Reading an antibody interface on UPF0235 protein GH146_00215, one mutation at a time

Our target is UPF0235 protein GH146_00215, and the stretch we work with may be one domain of it. No laboratory test stands behind what follows: the structures and the effects on binding alike are computed predictions, and whether any of these designs really binds is unknown.

Target sequence: MRLQETAQGVVLDVYVKPNSKEFRLELDEGELVVLCREAPVKGKVNKELLKKFSRLFGRKVELVSGFTSRQKKFLISDIEVDEVNRILASASNTR

What does the site offer an antibody? Its strands contribute Q4, E5, T6, V11, E62, V64, S65, K73, L75 and S77. Loops add A7, Q8, G9, G58, R59, K60, D78, I79 and E80, and helices add S54, D82 and R86. So small and greasy patches, such as A7, V64 and L75, sit among acids (E5, E62, D78, E80, D82) and bases (R59, K60, K73, R86). A binder has to satisfy both kinds of surface.

The binder is an antibody Fv with two chains, VH and VL, each numbered straight along its own sequence.

Starting design, VH then VL: VH: EVQLVESGGGLVQPGGSLRLSCAASGFTSRINYMHWVRQAPGKGLEWVAYIRLSDGSTSYADSVKGRFTISADTSKNTAYLQMNSLRAEDTAVYYCARIETTRSSTNFYWGQGTLVTVSS VL: DIQMTQSPSSLSASVGDRVTITCRASQSIDNMLAWYQQKPGKAPKLLIYSASSLASGVPSRFSGSRSGTDFTLTISSLQPEDFATYYCQQLFQLPFTFGQGTKVEIK

Backbone model:
């Protein structure tokens, strides 16, 4: 899983699976896979991810790339890499 | 009410040392990082160093590695820049800076700077 | 290190002119680019963060845009208080390098 520490926070790479039964985070051989309930239409997946990540990290979250792609990057503001890793480990179903 | 205040600048001879301080006040959020940025007279901005306050991790521009040391005292909300083996090209105004993002805003805070002059 | 190439180095303009300043990053920095305004004897002031987001209290005549690794600051109608030096900074990867600056002068 690639985390980029920046001056504004941490950039998180994710692979998104839409149309899932539940929202869930999985670590798959170092990649963060996010199962989303929403269909991949009209920005619904992006809205779900922004809402869920903002709640999960307790920080402002922005989509910085992958607006129409399953491979997305999010900036989680004002946070450190170690804190992101701890939160993801706690929330993830797999390692 | 948020402030960053630099101090400790002055005139020093080449080869000398100086310690700058950056006192932070009025912040309601945890300060995660503090940066030093400098500007030589009539020149552009140069990032110098940062410290991550949670674990004391540091990074430096190549121009100052081995000569400058950034540190912090979290009980005083103060960061320091110890500058050793000073050279004429270190003459600059030194700013400390912090980035803070809240739900409603992103703010970049800068102090007003402290002048360091390195001259024979 | 990521180099930020800013252009032009200086320009002369009149009040009311549209002004465009560019920065090019030597590699991808995503949208992690800030624009600053600096007046003589003052600390830099943030105008734009994340390439295109307007900082609090900054007039709407300032805007930022991105095309790949090329970033643009635009002032739609230059005002007397906008004569200053402008810097970009990449915030993606250490060391967080600046462009060399663009001085905007009265014509």

In the starting model, VH R52 forms a salt bridge with target E5, VH Y33 hydrogen-bonds to E5, and VH I99 packs against A7 and Q8. On the other chain, VL L91 pairs backbone to backbone with A7, VL M32 covers T6, Q8 and L75, and VL D30 forms a salt bridge with K73. This is our first reference. In each round, mutations are made to the current reference, and we ask what should happen.

What if two contact residues grow aromatic rings together: T to Y at position 101 in the third CDR of VH, and L to F at position 91 in the third CDR of VL? T101 rests on target K60 and S77. L91 packs on A7 and shares a backbone hydrogen bond with it.
Prediction: the pair is expected to reduce affinity greatly, and the reference stays as it was. The model finds no placement it can trust, so new contacts can't be read. Both side chains are much bulkier or stiffer than the old ones, and crowding is a possible cause, but the two effects can't be separated.

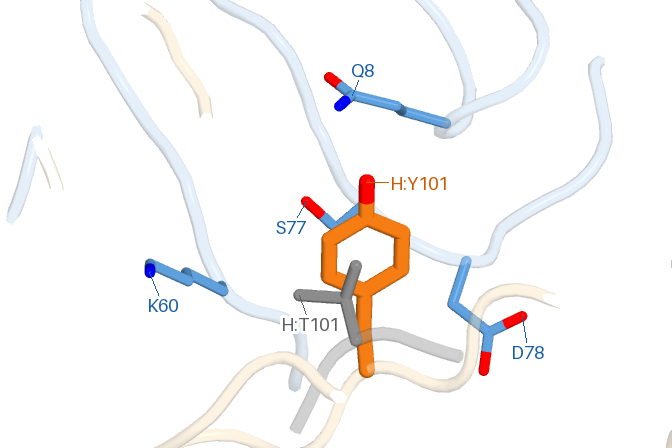
VH T101Y, with target residues Q8, K60, S77 and D78; the old side chain is gray, the new one orange and the target blue. The close-ups each come from a single predicted structure, whose polar contacts are dashed; a bond that most other predictions lack is treated as absent in the text.

Now the first CDR of VL. Position 30 holds an aspartate whose negative charge pairs with target K73. What does D to Y at position 30 do, giving up that charge for a ring?
Prediction: this mutation is expected to enhance affinity, and Y30 joins the reference. The tyrosine packs on S65 and K73. Elsewhere VH Y50 gains a hydrogen bond to E5, while the backbone of VL F92 loses one to Q4. Broader packing by the ring probably outweighs the lost salt bridge.

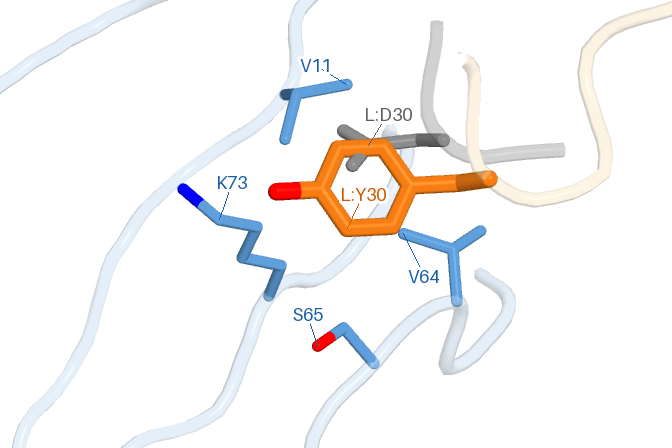
VL D30Y, with target residues V11, V64, S65 and K73.

Can four contact positions change at once? Take Y to L at position 50 and T to K at position 101 in VH, with L to E at position 91 and F to M at position 96 in VL. Y50 hydrogen-bonds to E5, T101 packs on K60 and S77, L91 packs on A7 and Q8 and pairs with the backbone of A7, and F96 packs on T6 and A7.
Prediction: together they are expected to reduce affinity severely, so none is kept. Again no dependable placement emerges. Two of the mutations put charge where an uncharged side chain was packing, which may be part of the cost, but the blame can't be divided.

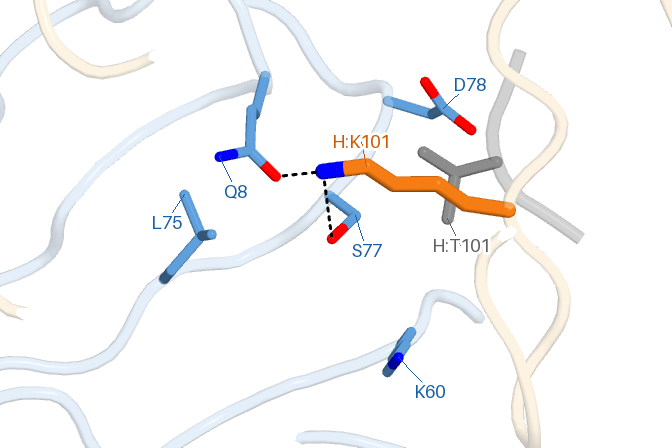
VH T101K, with target residues Q8, K60, L75, S77 and D78.

Back to VL position 30, where the tyrosine now packs on S65 and K73. Would a greasy side chain without a ring serve? The round pairs Y to L at position 30 with P to S at position 95, a residue with no steady target contact.
Prediction: the double mutant is expected to reduce affinity, and the reference is unchanged. L30 packs on V11 and K73, and VL L94 picks up E5, T6 and A7. In exchange, VH Y50 loses its hydrogen bond to E5 and VL F96 its packing on T6; VH D55 also moves away from the like-charged D82. These trades don't clearly explain the result, nor do they show which mutation matters.

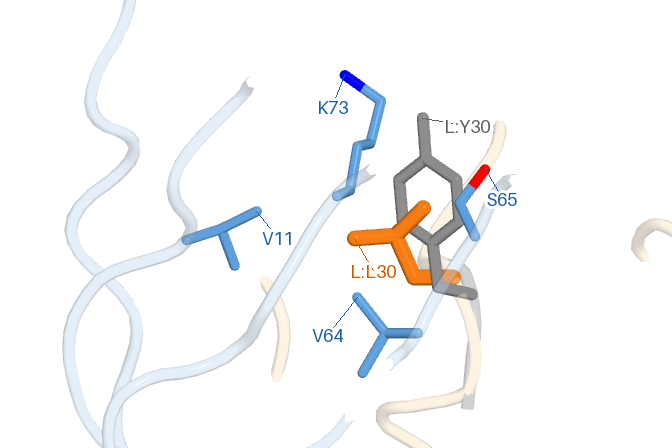
VL Y30L, with target residues V11, V64, S65 and K73.

VH I99, in the third CDR, lays a greasy side chain on target A7. What happens with I to D at position 99?
Prediction: this single mutation is expected to reduce affinity drastically, and I99 remains. No trustworthy placement is left to inspect. The likely reason is simple: aspartate is charged, and a charge is a poor substitute for isoleucine against a small nonpolar residue.

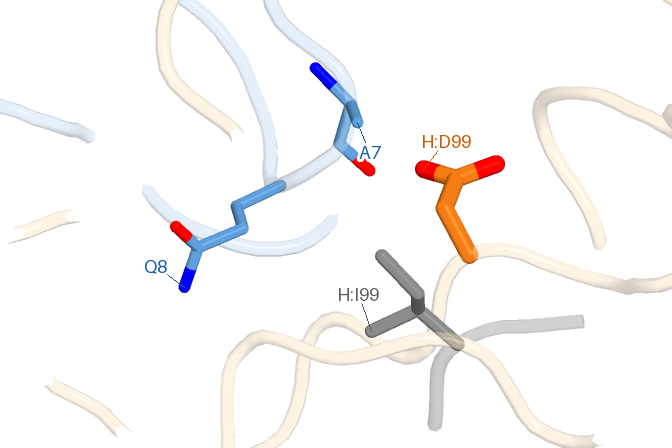
VH I99D, laid onto the earlier design's pose, with target residues A7 and Q8.

Suppose we rework the side of VH that faces the acids: Y to R at position 33, Y to F at position 50 and S to G at position 54, along with F to M at position 96 in VL. Y33 bonds to E5 and packs on E5 and E80, Y50 bonds to E5, S54 only grazes E80, and F96 packs on T6 and A7.
Prediction: the set is expected to reduce affinity, and all four are dropped. R33 does form a salt bridge with D78 and a hydrogen bond to the backbone of I79. F50 makes only slight contact with A7, G54 still grazes E80, and M96 keeps A7 but not T6. VH N32 gains a bond to E80, VH T106 gains one to K60, and VL Y30 reaches V64. Yet VH I99 no longer packs on A7, and VL L91 loses its backbone pairing there. That weaker hold on A7 may outweigh the new charge pair, though no single mutation can be blamed.

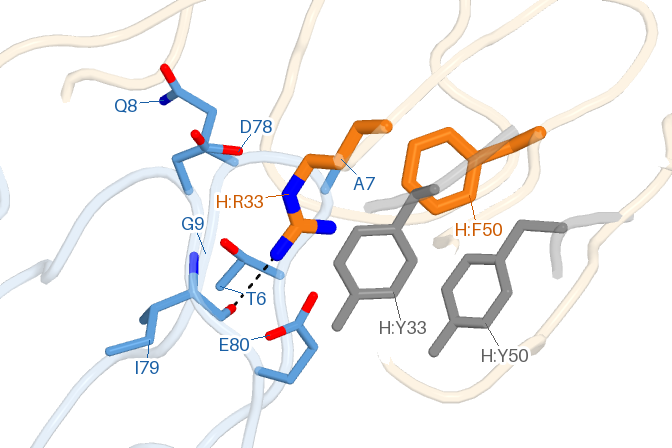
VH Y33R and Y50F, with target residues T6, A7, Q8, G9, D78, I79 and E80.

If position 99 of VH wants a greasy residue, how much does size count? Try I to V at position 99, again where the side chain packs on A7.
Prediction: even this small trim is expected to reduce affinity, so isoleucine stays. V99 makes only faint contact with A7 and Q8. Valine is nonpolar too, but smaller, and it probably fills the space less well.

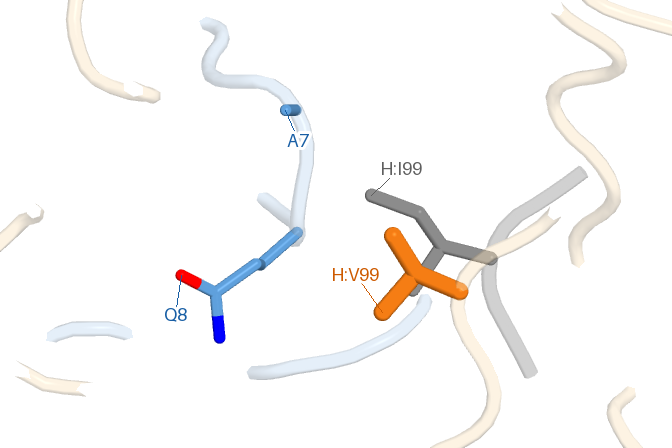
VH I99V, with target residues A7 and Q8.

VL L91 packs on A7 and Q8 and pairs with the backbone of A7. What does L to Y at position 91 do when it is made alone?
Prediction: it is expected to reduce affinity, and the reference keeps its leucine. The whole binder shifts. Y91 packs on Q8, and its backbone now bonds to Q8 instead of A7. VL Y30 gains Q4 and V64, and VH T106 gains K60, but VH Y33 loses E5 and VH N32 loses its bond to the backbone of D78. The larger side chain probably doesn't fit without disturbing its neighbors.

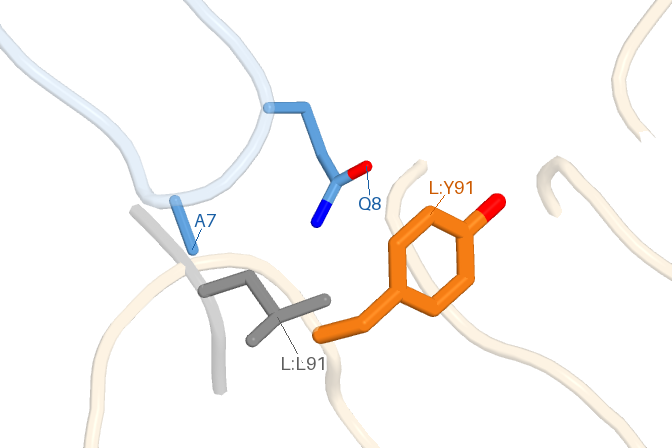
VL L91Y, with target residues A7 and Q8.

In the second CDR of VH, R52 forms a salt bridge with E5 and packs on E80. Can a smaller, ringed side chain take over, with R to H at position 52?
Prediction: the swap is expected to reduce affinity, and R52 stays. H52 still packs on E80, but the salt bridge is gone, and VH Y33 also lets go of E5. New packing by VH N32 on D78, H35 on A7 and I99 on Q8 doesn't make up for it. Arginine's full positive charge is likely what suits this acidic spot.

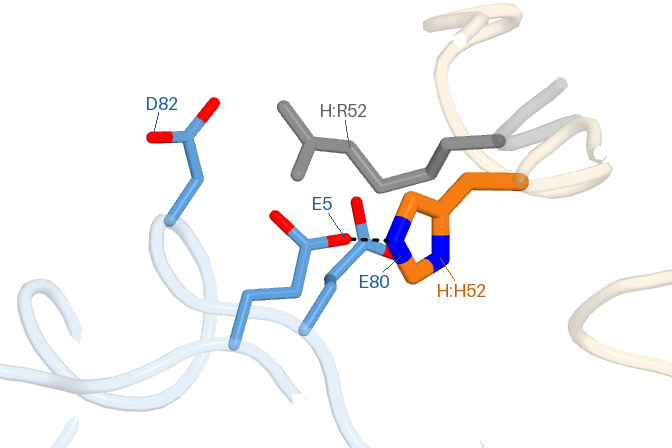
VH R52H, with target residues E5, E80 and D82.

Does VL position 30 really need a ring? Y30 packs on S65 and K73; this round makes Y to I at position 30 with nothing else changed.
Prediction: affinity is expected to stay about the same, and the reference retains tyrosine. I30 packs on V64 instead, and VH I31 now reaches D78 and I79. Against that, VH N32 and Y50 lose their hydrogen bonds and VL L91 its packing on Q8. A nonpolar side chain can probably stand in here by using the greasy V64.

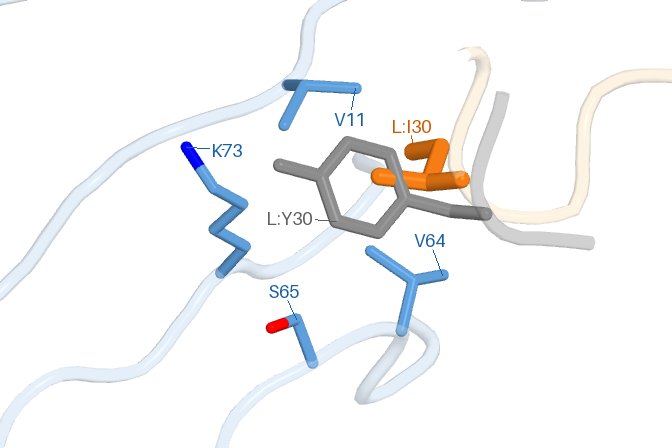
VL Y30I, with target residues V11, V64, S65 and K73.

What can two leucines do, one in each chain? The mutations are I to L at position 31 in VH, which has no steady target contact, and M to L at position 32 in VL, which packs on T6, V11 and L75.
Prediction: the pair is expected to enhance affinity, and both leucines enter the reference. VH L31 packs on Q8 and D78, and its backbone bonds to D78. VL L32 packs on T6, Q8 and L75. VH R30 also packs on R59 and bonds to D78 through its backbone, and VL Y30 reaches V64, while N32 loses its bond to the backbone of D78. The added packing around Q8 and D78 may explain the gain, but the two leucines aren't separated.

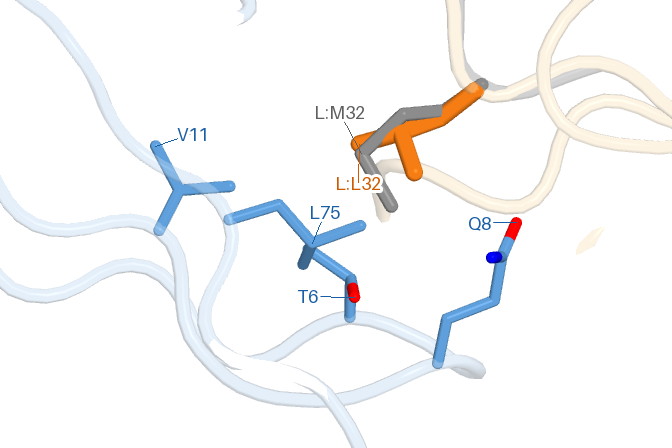
VL M32L, with target residues T6, Q8, V11 and L75.

VL F92 packs on Q4 at the edge of the site. Is its ring needed, or will F to L at position 92 do?
Prediction: no real change in affinity is expected, and phenylalanine stays. L92 packs on Q4 just as F92 does, so either nonpolar side chain seems adequate.

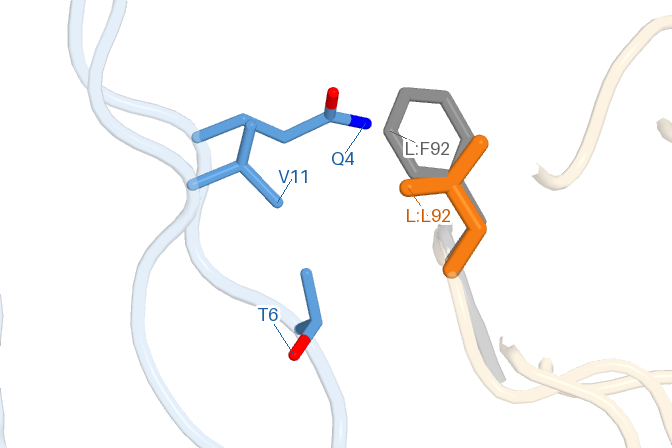
VL F92L, with target residues Q4, T6 and V11.

VH S54 hydrogen-bonds to the acidic E80. Surely a positive charge would do more? The mutation is S to K at position 54.
Prediction: it is expected to reduce affinity, and serine stays for now. K54 does pack on E80 and form a salt bridge with it. But it also sits near R86, another positive charge, and that repulsion may be part of the cost.

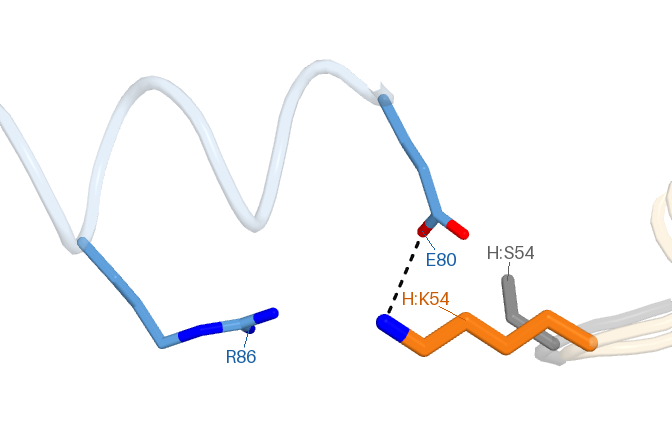
VH S54K, with target residues E80 and R86.

How much is one hydroxyl worth? In VH, Y to F at position 33 removes the group behind a hydrogen bond to E5, from a side chain that also packs there. F to I at position 108 comes with it, at a residue without steady target contact.
Prediction: affinity is expected to hold level, and neither mutation is adopted. F33 still packs on E5, I108 touches nothing steadily, and VL N31 loses a bond to E62. The retained packing may be enough, though one mutation could be masking the other.

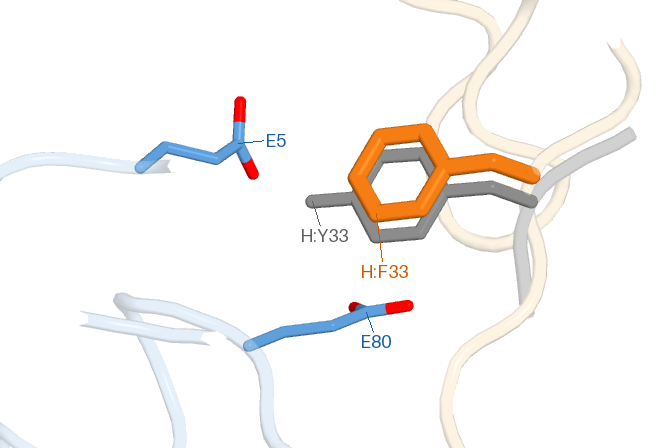
VH Y33F, with target residues E5 and E80.

What of a residue that doesn't reach the target? VH L53 has no steady contact, and the mutation is L to M at position 53.
Prediction: it is expected to leave affinity essentially unchanged, and the reference keeps L53. M53 makes no steady contact either. One flexible nonpolar side chain replaces another, away from the target.

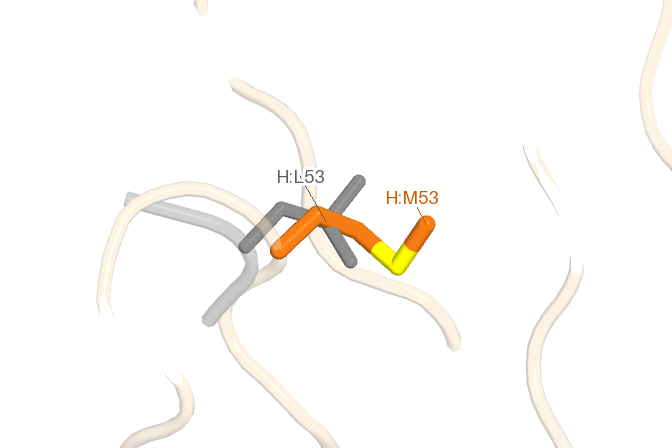
VH L53M, where no target residue is close enough to be drawn.

VL P95 also lacks steady target contact. Does a long, charged side chain find something to hold, with P to R at position 95?
Prediction: affinity is expected to remain about where it was, and proline stays. R95 finds no steady partner. VL L94 gains packing on E5, T6 and A7, while VH Y50 loses its bond to E5, VH D55 leaves the neighborhood of D82 and VL L32 loses L75. These shifts seem to balance.

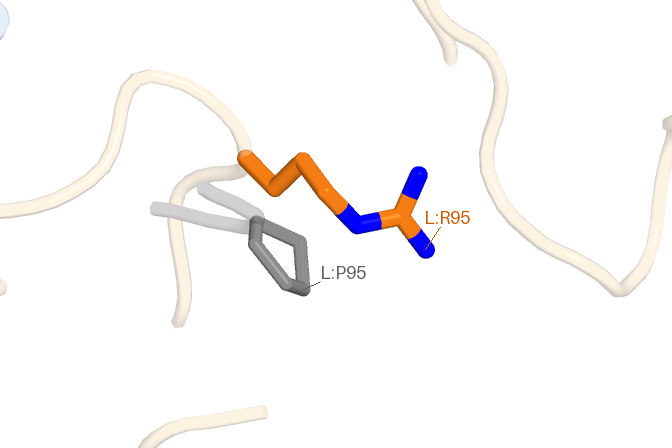
VL P95R, where no target residue is close enough to be drawn.

Now four mutations together: Y to I at position 33, L to M at position 53 and S to K at position 54 in VH, with S to Q at position 50 in VL. Y33 bonds to and packs on E5, L53 has no steady contact, S54 bonds to E80, and VL S50 only brushes Q8 and E62.
Prediction: the combination is expected to enhance affinity, and all four are carried forward. VL Q50 hydrogen-bonds to both Q8 and E62, and VH L31 adds packing on E80. I33 merely grazes E5, M53 stays out of contact, and K54 lies near R86 with no salt bridge to E80. VL N31 and L32 also lose their contacts with E62 and L75. Glutamine's longer polar side chain plausibly helps, but the gain belongs to the set.

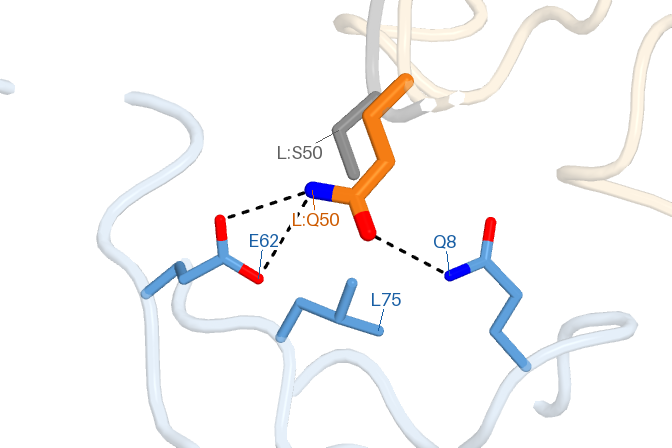
VL S50Q, with target residues Q8, E62 and L75.

Does the new background change the answer at VL position 92? F92 still packs on Q4, and the mutation is again F to L at position 92.
Prediction: once more, affinity is expected to be about the same, and F92 stays. L92 packs on Q4, and VH K54 now packs on E80. The ring still seems dispensable.

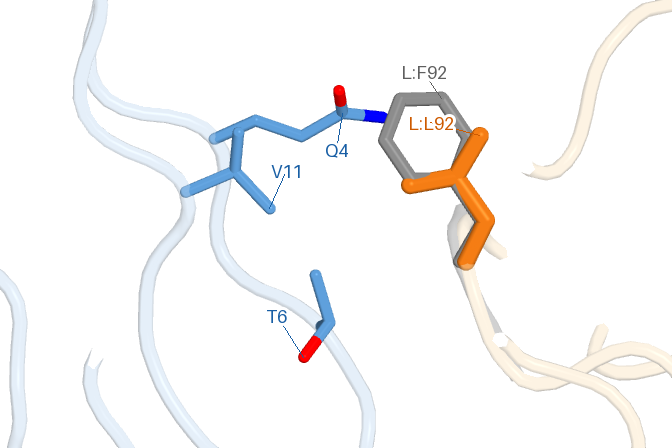
VL F92L in the later background, with target residues Q4, T6 and V11.

The best design overall is therefore the reference carrying Y30, L32 and Q50 in VL, and L31, I33, M53 and K54 in VH. Its affinity is predicted to be far better than that of the starting design.

Best design, VH then VL: VH: EVQLVESGGGLVQPGGSLRLSCAASGFTSRLNIMHWVRQAPGKGLEWVAYIRMKDGSTSYADSVKGRFTISADTSKNTAYLQMNSLRAEDTAVYYCARIETTRSSTNFYWGQGTLVTVSS VL: DIQMTQSPSSLSASVGDRVTITCRASQSIYNLLAWYQQKPGKAPKLLIYQASSLASGVPSRFSGSRSGTDFTLTISSLQPEDFATYYCQQLFQLPFTFGQGTKVEIK

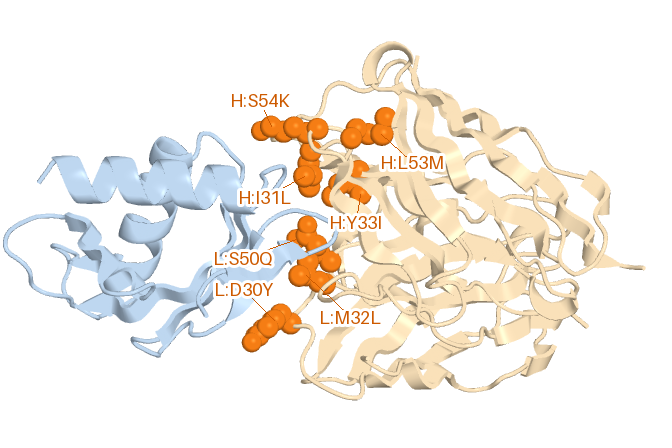
The whole final complex, target pale blue and binder pale orange, with side chains that differ from the start as orange spheres.

What, then, does this target want from a binder? The predictions favor a large nonpolar side chain at VH 99 against A7: valine is expected to be worse and aspartate much worse. They favor leucine at VL 91, where tyrosine alone is unfavorable and phenylalanine and glutamate appear only in failing combinations. They favor arginine at VH 52, facing E5 and E80.

At VL 30, near V64, S65 and K73, tyrosine is preferred to aspartate, and isoleucine does about as well; leucine was tried only alongside another mutation, in a poorer pair. Leucines at VH 31 and VL 32 look useful as a pair, and glutamine at VL 50 belongs to a favorable set, but none of these has been tested alone.

Some positions are forgiving. VL 92 accepts phenylalanine or leucine, and VH 53 accepts leucine or methionine. The hydrogen bond from VH 33 to E5 seems dispensable, though its replacements always came with other mutations. Lysine at VH 54 deserves caution: alone it is unfavorable, yet it sits within a favorable set.

What should be avoided? Above all, charge at VH 99, and then anything that loosens the hold on A7. Changes at VH 101 and VL 96 appear only in unfavorable combinations, so keeping threonine and phenylalanine there is the cautious choice, not a proven need. A new salt bridge is no guarantee either: the predictions favor charge where it meets its opposite without crowding a like charge, and nonpolar bulk where the surface is greasy.